# Tuning a minibinder against Urm1, one mutation at a time

Ubiquitin-related modifier 1 (Urm1) is a small ubiquitin-like protein, here in a fungal version. The site of interest spans several strands, nearby loops and a helix, mixing exposed leucines with acidic side chains.

Target sequence: MSLPVKLEFLTNSCKSGGLDVIFGGERYHKISLESNTDGSPVKLRDLIKYIVDNMIKDEKDINVFLENGTIRPGILTLINDTDWELEGEEEYELEAGDVIAFTSTLHGG

The starting design is an 84-residue minibinder that meets this surface with two helices.

Starting sequence: GEEEQREIKESLERIAFAIPNYPILLEELKNSPEDFSREIRIIENVIRALLDFMEELAKESREEEKFLREAARIRREFERILAQ

Every structure and outcome described here comes from computational prediction rather than measurement. Each candidate makes one mutation in the incumbent, the best design so far, and is compared with it.

## 1. S to R at position 11

The binder's S11, in helix 1, has no steady contact with the target. With arginine there, predicted engagement intensifies, and this candidate becomes the incumbent.

R11 forms a salt bridge with target E85 and hydrogen-bonds to its backbone. In this sequence, that may outweigh the contacts lost between binder I24 and target H107, and between binder L25 and target T105.

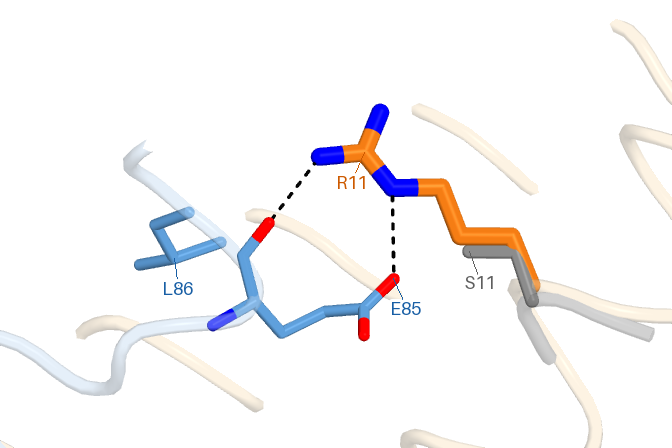
S to R at position 11 near target E85 and L86, with the old side chain gray, the new one orange and target residues blue. The close-ups each come from a single predicted structure, whose polar contacts are dashed; the discussion ignores those that don't recur across predictions.

## 2. N to L at position 21

In helix 1, N21 only grazes target L76 and T105. Leucine is flagged for a possible gain in predicted affinity and is carried forward.

L21 nestles against target G74 and L76. A nonpolar side chain likely suits this greasy patch better than an amide, which is costly to pull out of water.

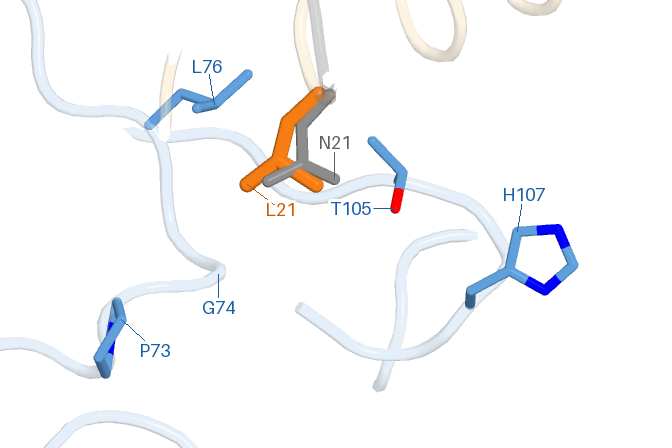
N to L at position 21, with target P73, G74, L76 and T105.

## 3. Y to L at position 22

The binder's neighboring Y22 rests on target L76 and L78 and hydrogen-bonds to D83. The leucine variant is predicted to bind about as strongly, so the incumbent stays.

L22 retains only target L76, while binder L21 trades G74 and L76 for target L106. Apparently a smaller hydrophobe can suffice, even without the hydrogen bond.

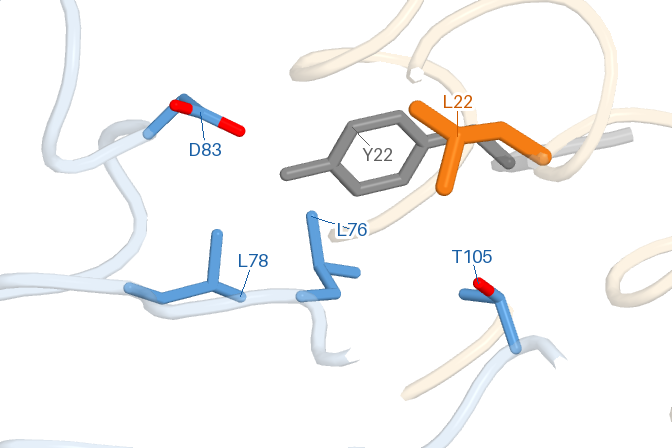
Y to L at position 22, with target L76, L78 and D83.

## 4. E to K at position 39

E39, in helix 2, touches target L10 and pairs with R27, but lies near the target's like-charged E8. With lysine, modelled engagement persists essentially unchanged, and the mutation is not kept.

K39 still touches L10 and now pairs with E8. Exchanging one salt bridge for another may be an even trade.

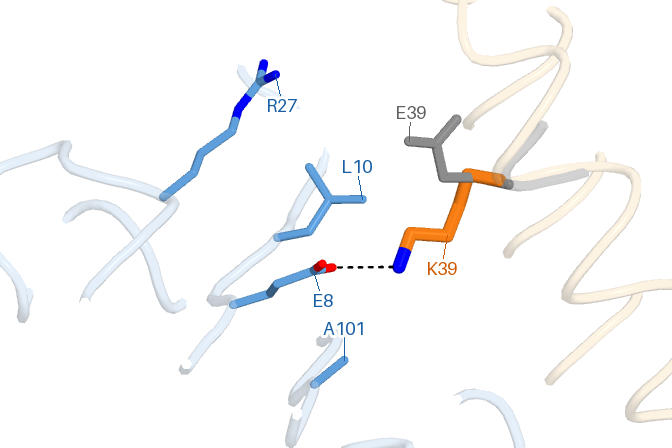
E to K at position 39, with target E8, L10 and R27.

## 5. I to K at position 15

I15, in helix 1, lies against target E85. The prediction flags lysine for a large affinity loss, and isoleucine stays.

K15 makes a salt bridge with E85, but binder R14 loses its own, and binder R11 loses its packing and backbone hydrogen bond there. Another positive charge seems to disrupt the arrangement while removing useful hydrophobic bulk.

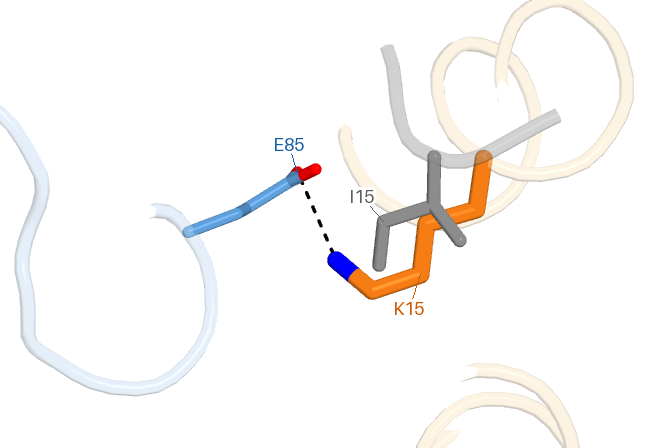
I to K at position 15, with target E85.

## 6. I to T at position 42

I42, in helix 2, leans on target D81. The threonine variant is expected to bind about as strongly, leaving the incumbent in place.

T42 keeps that contact, which suggests that a smaller, more polar branched residue can do the same job.

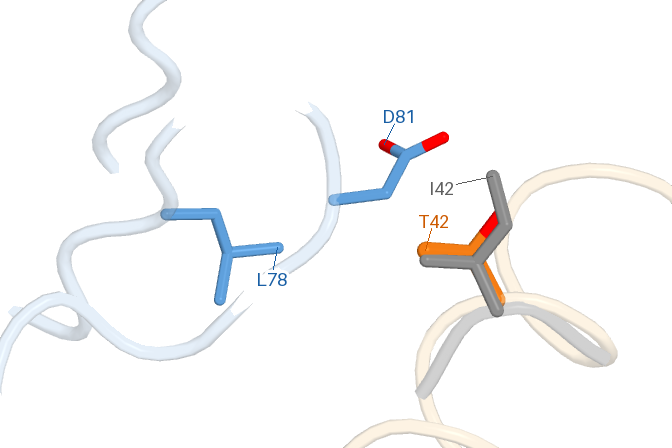
I to T at position 42, with target L78 and D81.

## 7. I to K at position 42

The same isoleucine beside target D81 now becomes lysine. Predicted engagement wanes, and the candidate is dropped.

K42 touches D81 and adds a salt bridge to it. That pairing may not repay the cost of restraining a long side chain and partly stripping its charge of water.

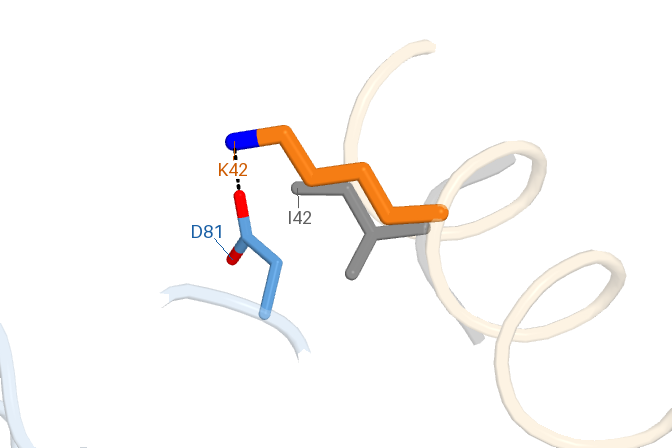
I to K at position 42, with target D81.

## 8. R to M at position 14

R14, in helix 1, forms salt bridges with target E85 and E89. Methionine is flagged for a possible loss of computed affinity, so arginine remains.

M14 scarcely reaches either glutamate. It is long but uncharged, so the missing salt bridges are the likely cause.

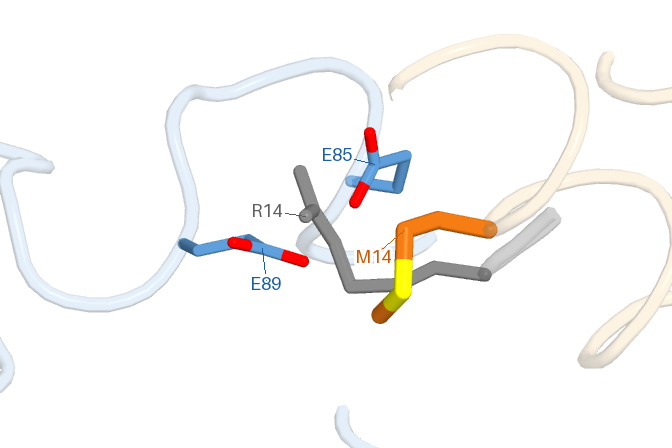
R to M at position 14, with target E85 and E89.

## 9. P to L at position 23

P23 sits in helix 1 without any lasting target contact. The leucine variant is predicted to bind more strongly and becomes the incumbent.

L23 makes no steady contact either, so contacts do not explain the gain. Proline lacks the backbone hydrogen that helices use for bonding, and replacing it may steady the stretch carrying binder L21 and Y22.

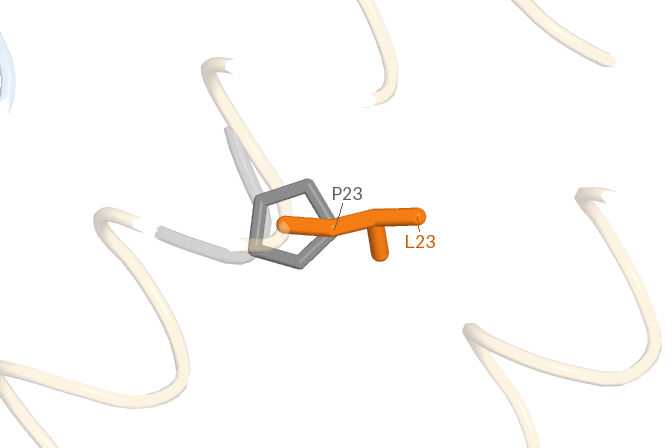
P to L at position 23, with no target residue close enough to draw.

## 10. R to Q at position 38

R38, in helix 2, pairs with target E8 while sitting near the target's positive R27. With glutamine, computed engagement holds about level, and the incumbent stands.

Q38 has no steady target partner. Losing an attraction and a repulsion together may roughly cancel out.

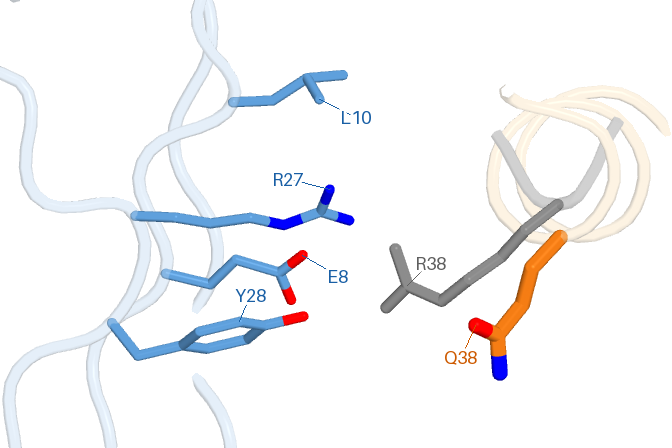
R to Q at position 38, with target E8, L10, R27 and Y28.

## 11. L to H at position 50

L50, in helix 2, presses against target D83 and L86. Histidine draws a flag for a large drop in predicted affinity and is discarded.

The variant yields no reliable bound arrangement, so its contacts cannot be read. A polar ring plausibly fits poorly where leucine met leucine.

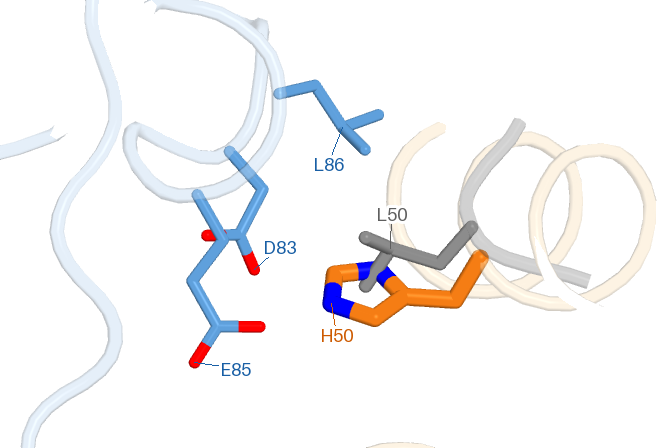
L to H at position 50, with target D83, E85 and L86.

## 12. E to F at position 28

E28, in helix 1, touches target L106. The phenylalanine variant is modelled to bind about as strongly and is not adopted.

F28 merely brushes target C14. The ring seems to find no snug hydrophobic home among these loops.

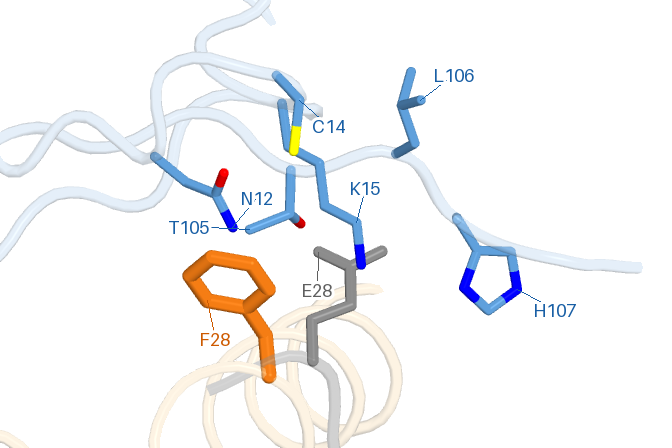
E to F at position 28, with target C14, T105, L106 and H107.

## 13. R to S at position 11

This mutation restores the original serine, removing an arginine that holds both the side chain and backbone of target E85. Predicted engagement persists largely unchanged, and the incumbent keeps R11.

S11 now hydrogen-bonds to E85, which may compensate. Arginine's earlier advantage appears to depend on context, perhaps mattering less once binder L21 and L23 are present.

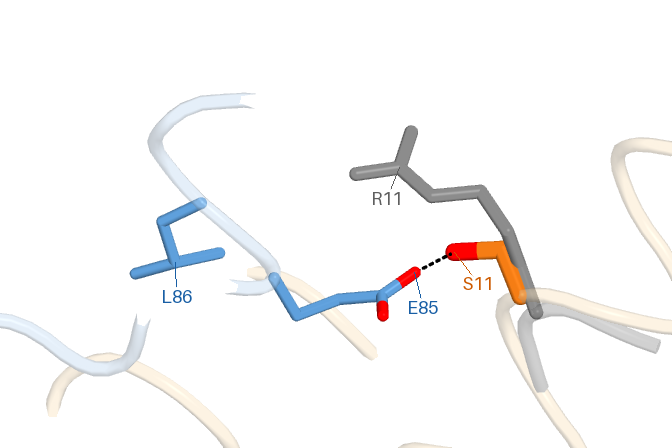
R to S at position 11, with target E85 and L86.

## 14. I to K at position 40

I40, in helix 2, has no persistent target contact. Lysine is flagged as probably neutral for predicted affinity, so the incumbent stays.

K40 also finds no target partner, which likely explains why its charge is tolerated.

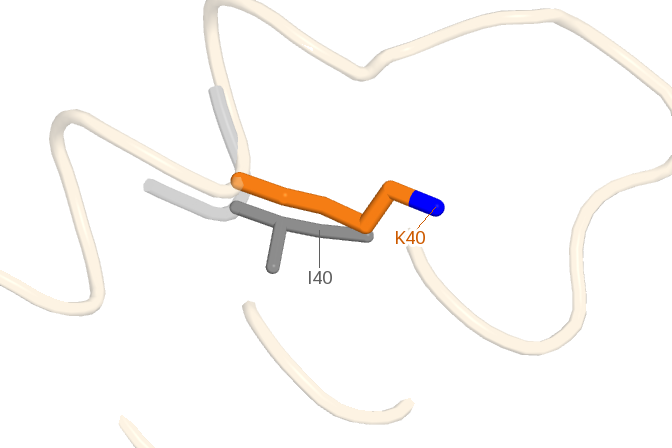
I to K at position 40, with no target residue close enough to draw.

## 15. Y to R at position 22

In the incumbent, Y22 covers target L76, L78 and D83, hydrogen-bonding to the aspartate. The arginine variant is predicted to bind less strongly and is set aside.

R22 keeps target L76, forms a salt bridge with D83 and hydrogen-bonds to the backbone of P73. Binder L21 leaves target G74 and L76, but it also did so with the tolerated leucine at 22. Putting a charge on a hydrophobic patch is therefore the likelier problem.

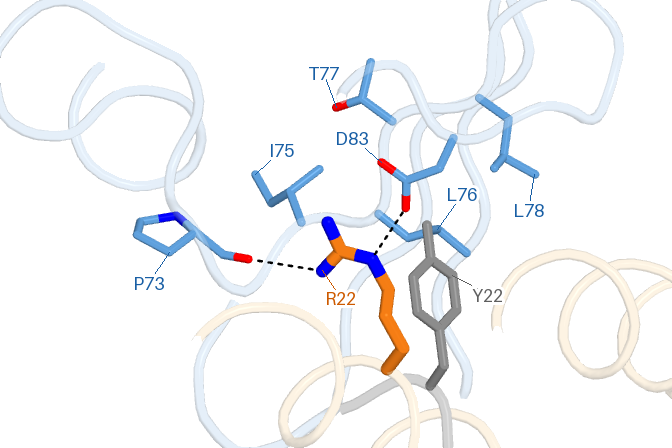
Y to R at position 22, with target P73, L76, L78 and D83.

## 16. V to K at position 46

V46, in helix 2, sits against L78 on a target strand. With lysine, predicted engagement wanes sharply, and valine stays.

No dependable complex emerges to inspect. A long, charged side chain probably cannot be accommodated in this close hydrophobic contact.

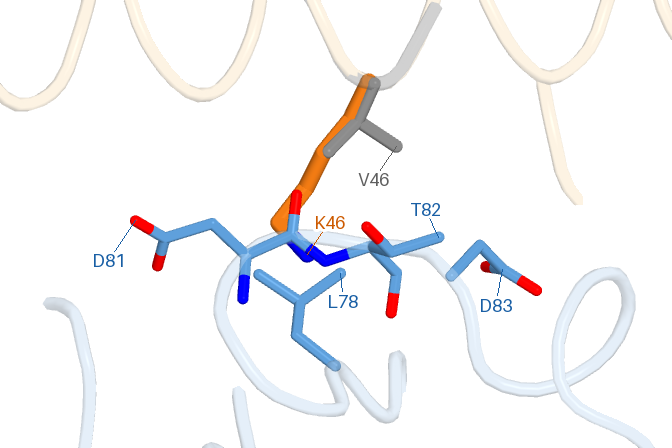
V to K at position 46, laid onto the incumbent's pose, with target L78, D81, T82 and D83.

## The final design and what Urm1 wants

The best design is candidate 9, which combines S to R at position 11, N to L at position 21 and P to L at position 23. It is predicted to bind far better than the starting design, with a confidently modelled interface.

Final sequence: GEEEQREIKERLERIAFAIPLYLILLEELKNSPEDFSREIRIIENVIRALLDFMEELAKESREEEKFLREAARIRREFERILAQ

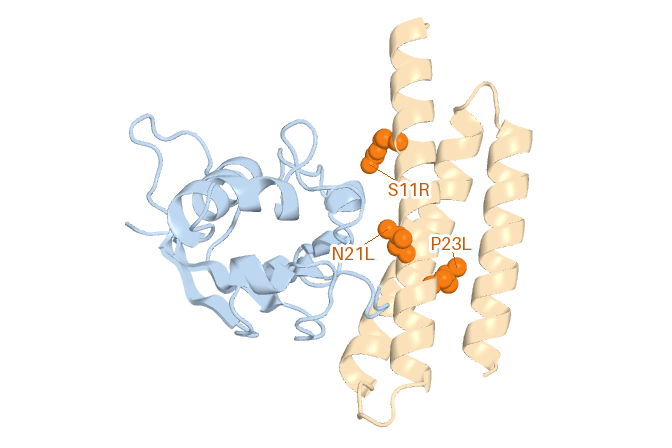
The final complex, with the target pale blue, the binder pale orange and side chains that differ from the start as orange spheres.

The predictions favor hydrophobic cover for the target's L76, L78 and L86. On the binder, that means leucine at 21, tyrosine or leucine at 22, valine at 46 and leucine at 50. Near target E85 and E89, they favor the binder's positive R14 beside its nonpolar I15, while arginine at 11 helps in one context and is optional in another. Leucine is preferred to proline at 23, possibly for the helix's sake.

Binder positions 28, 38, 39 and 40 tolerate the mutations tried, and 42 accepts threonine. What the predictions discourage is replacing packing residues with charged ones at 15, 22, 42 or 46, or with histidine at 50. Even on this acidic surface, a new salt bridge does not appear to make up for a well-placed hydrophobic side chain.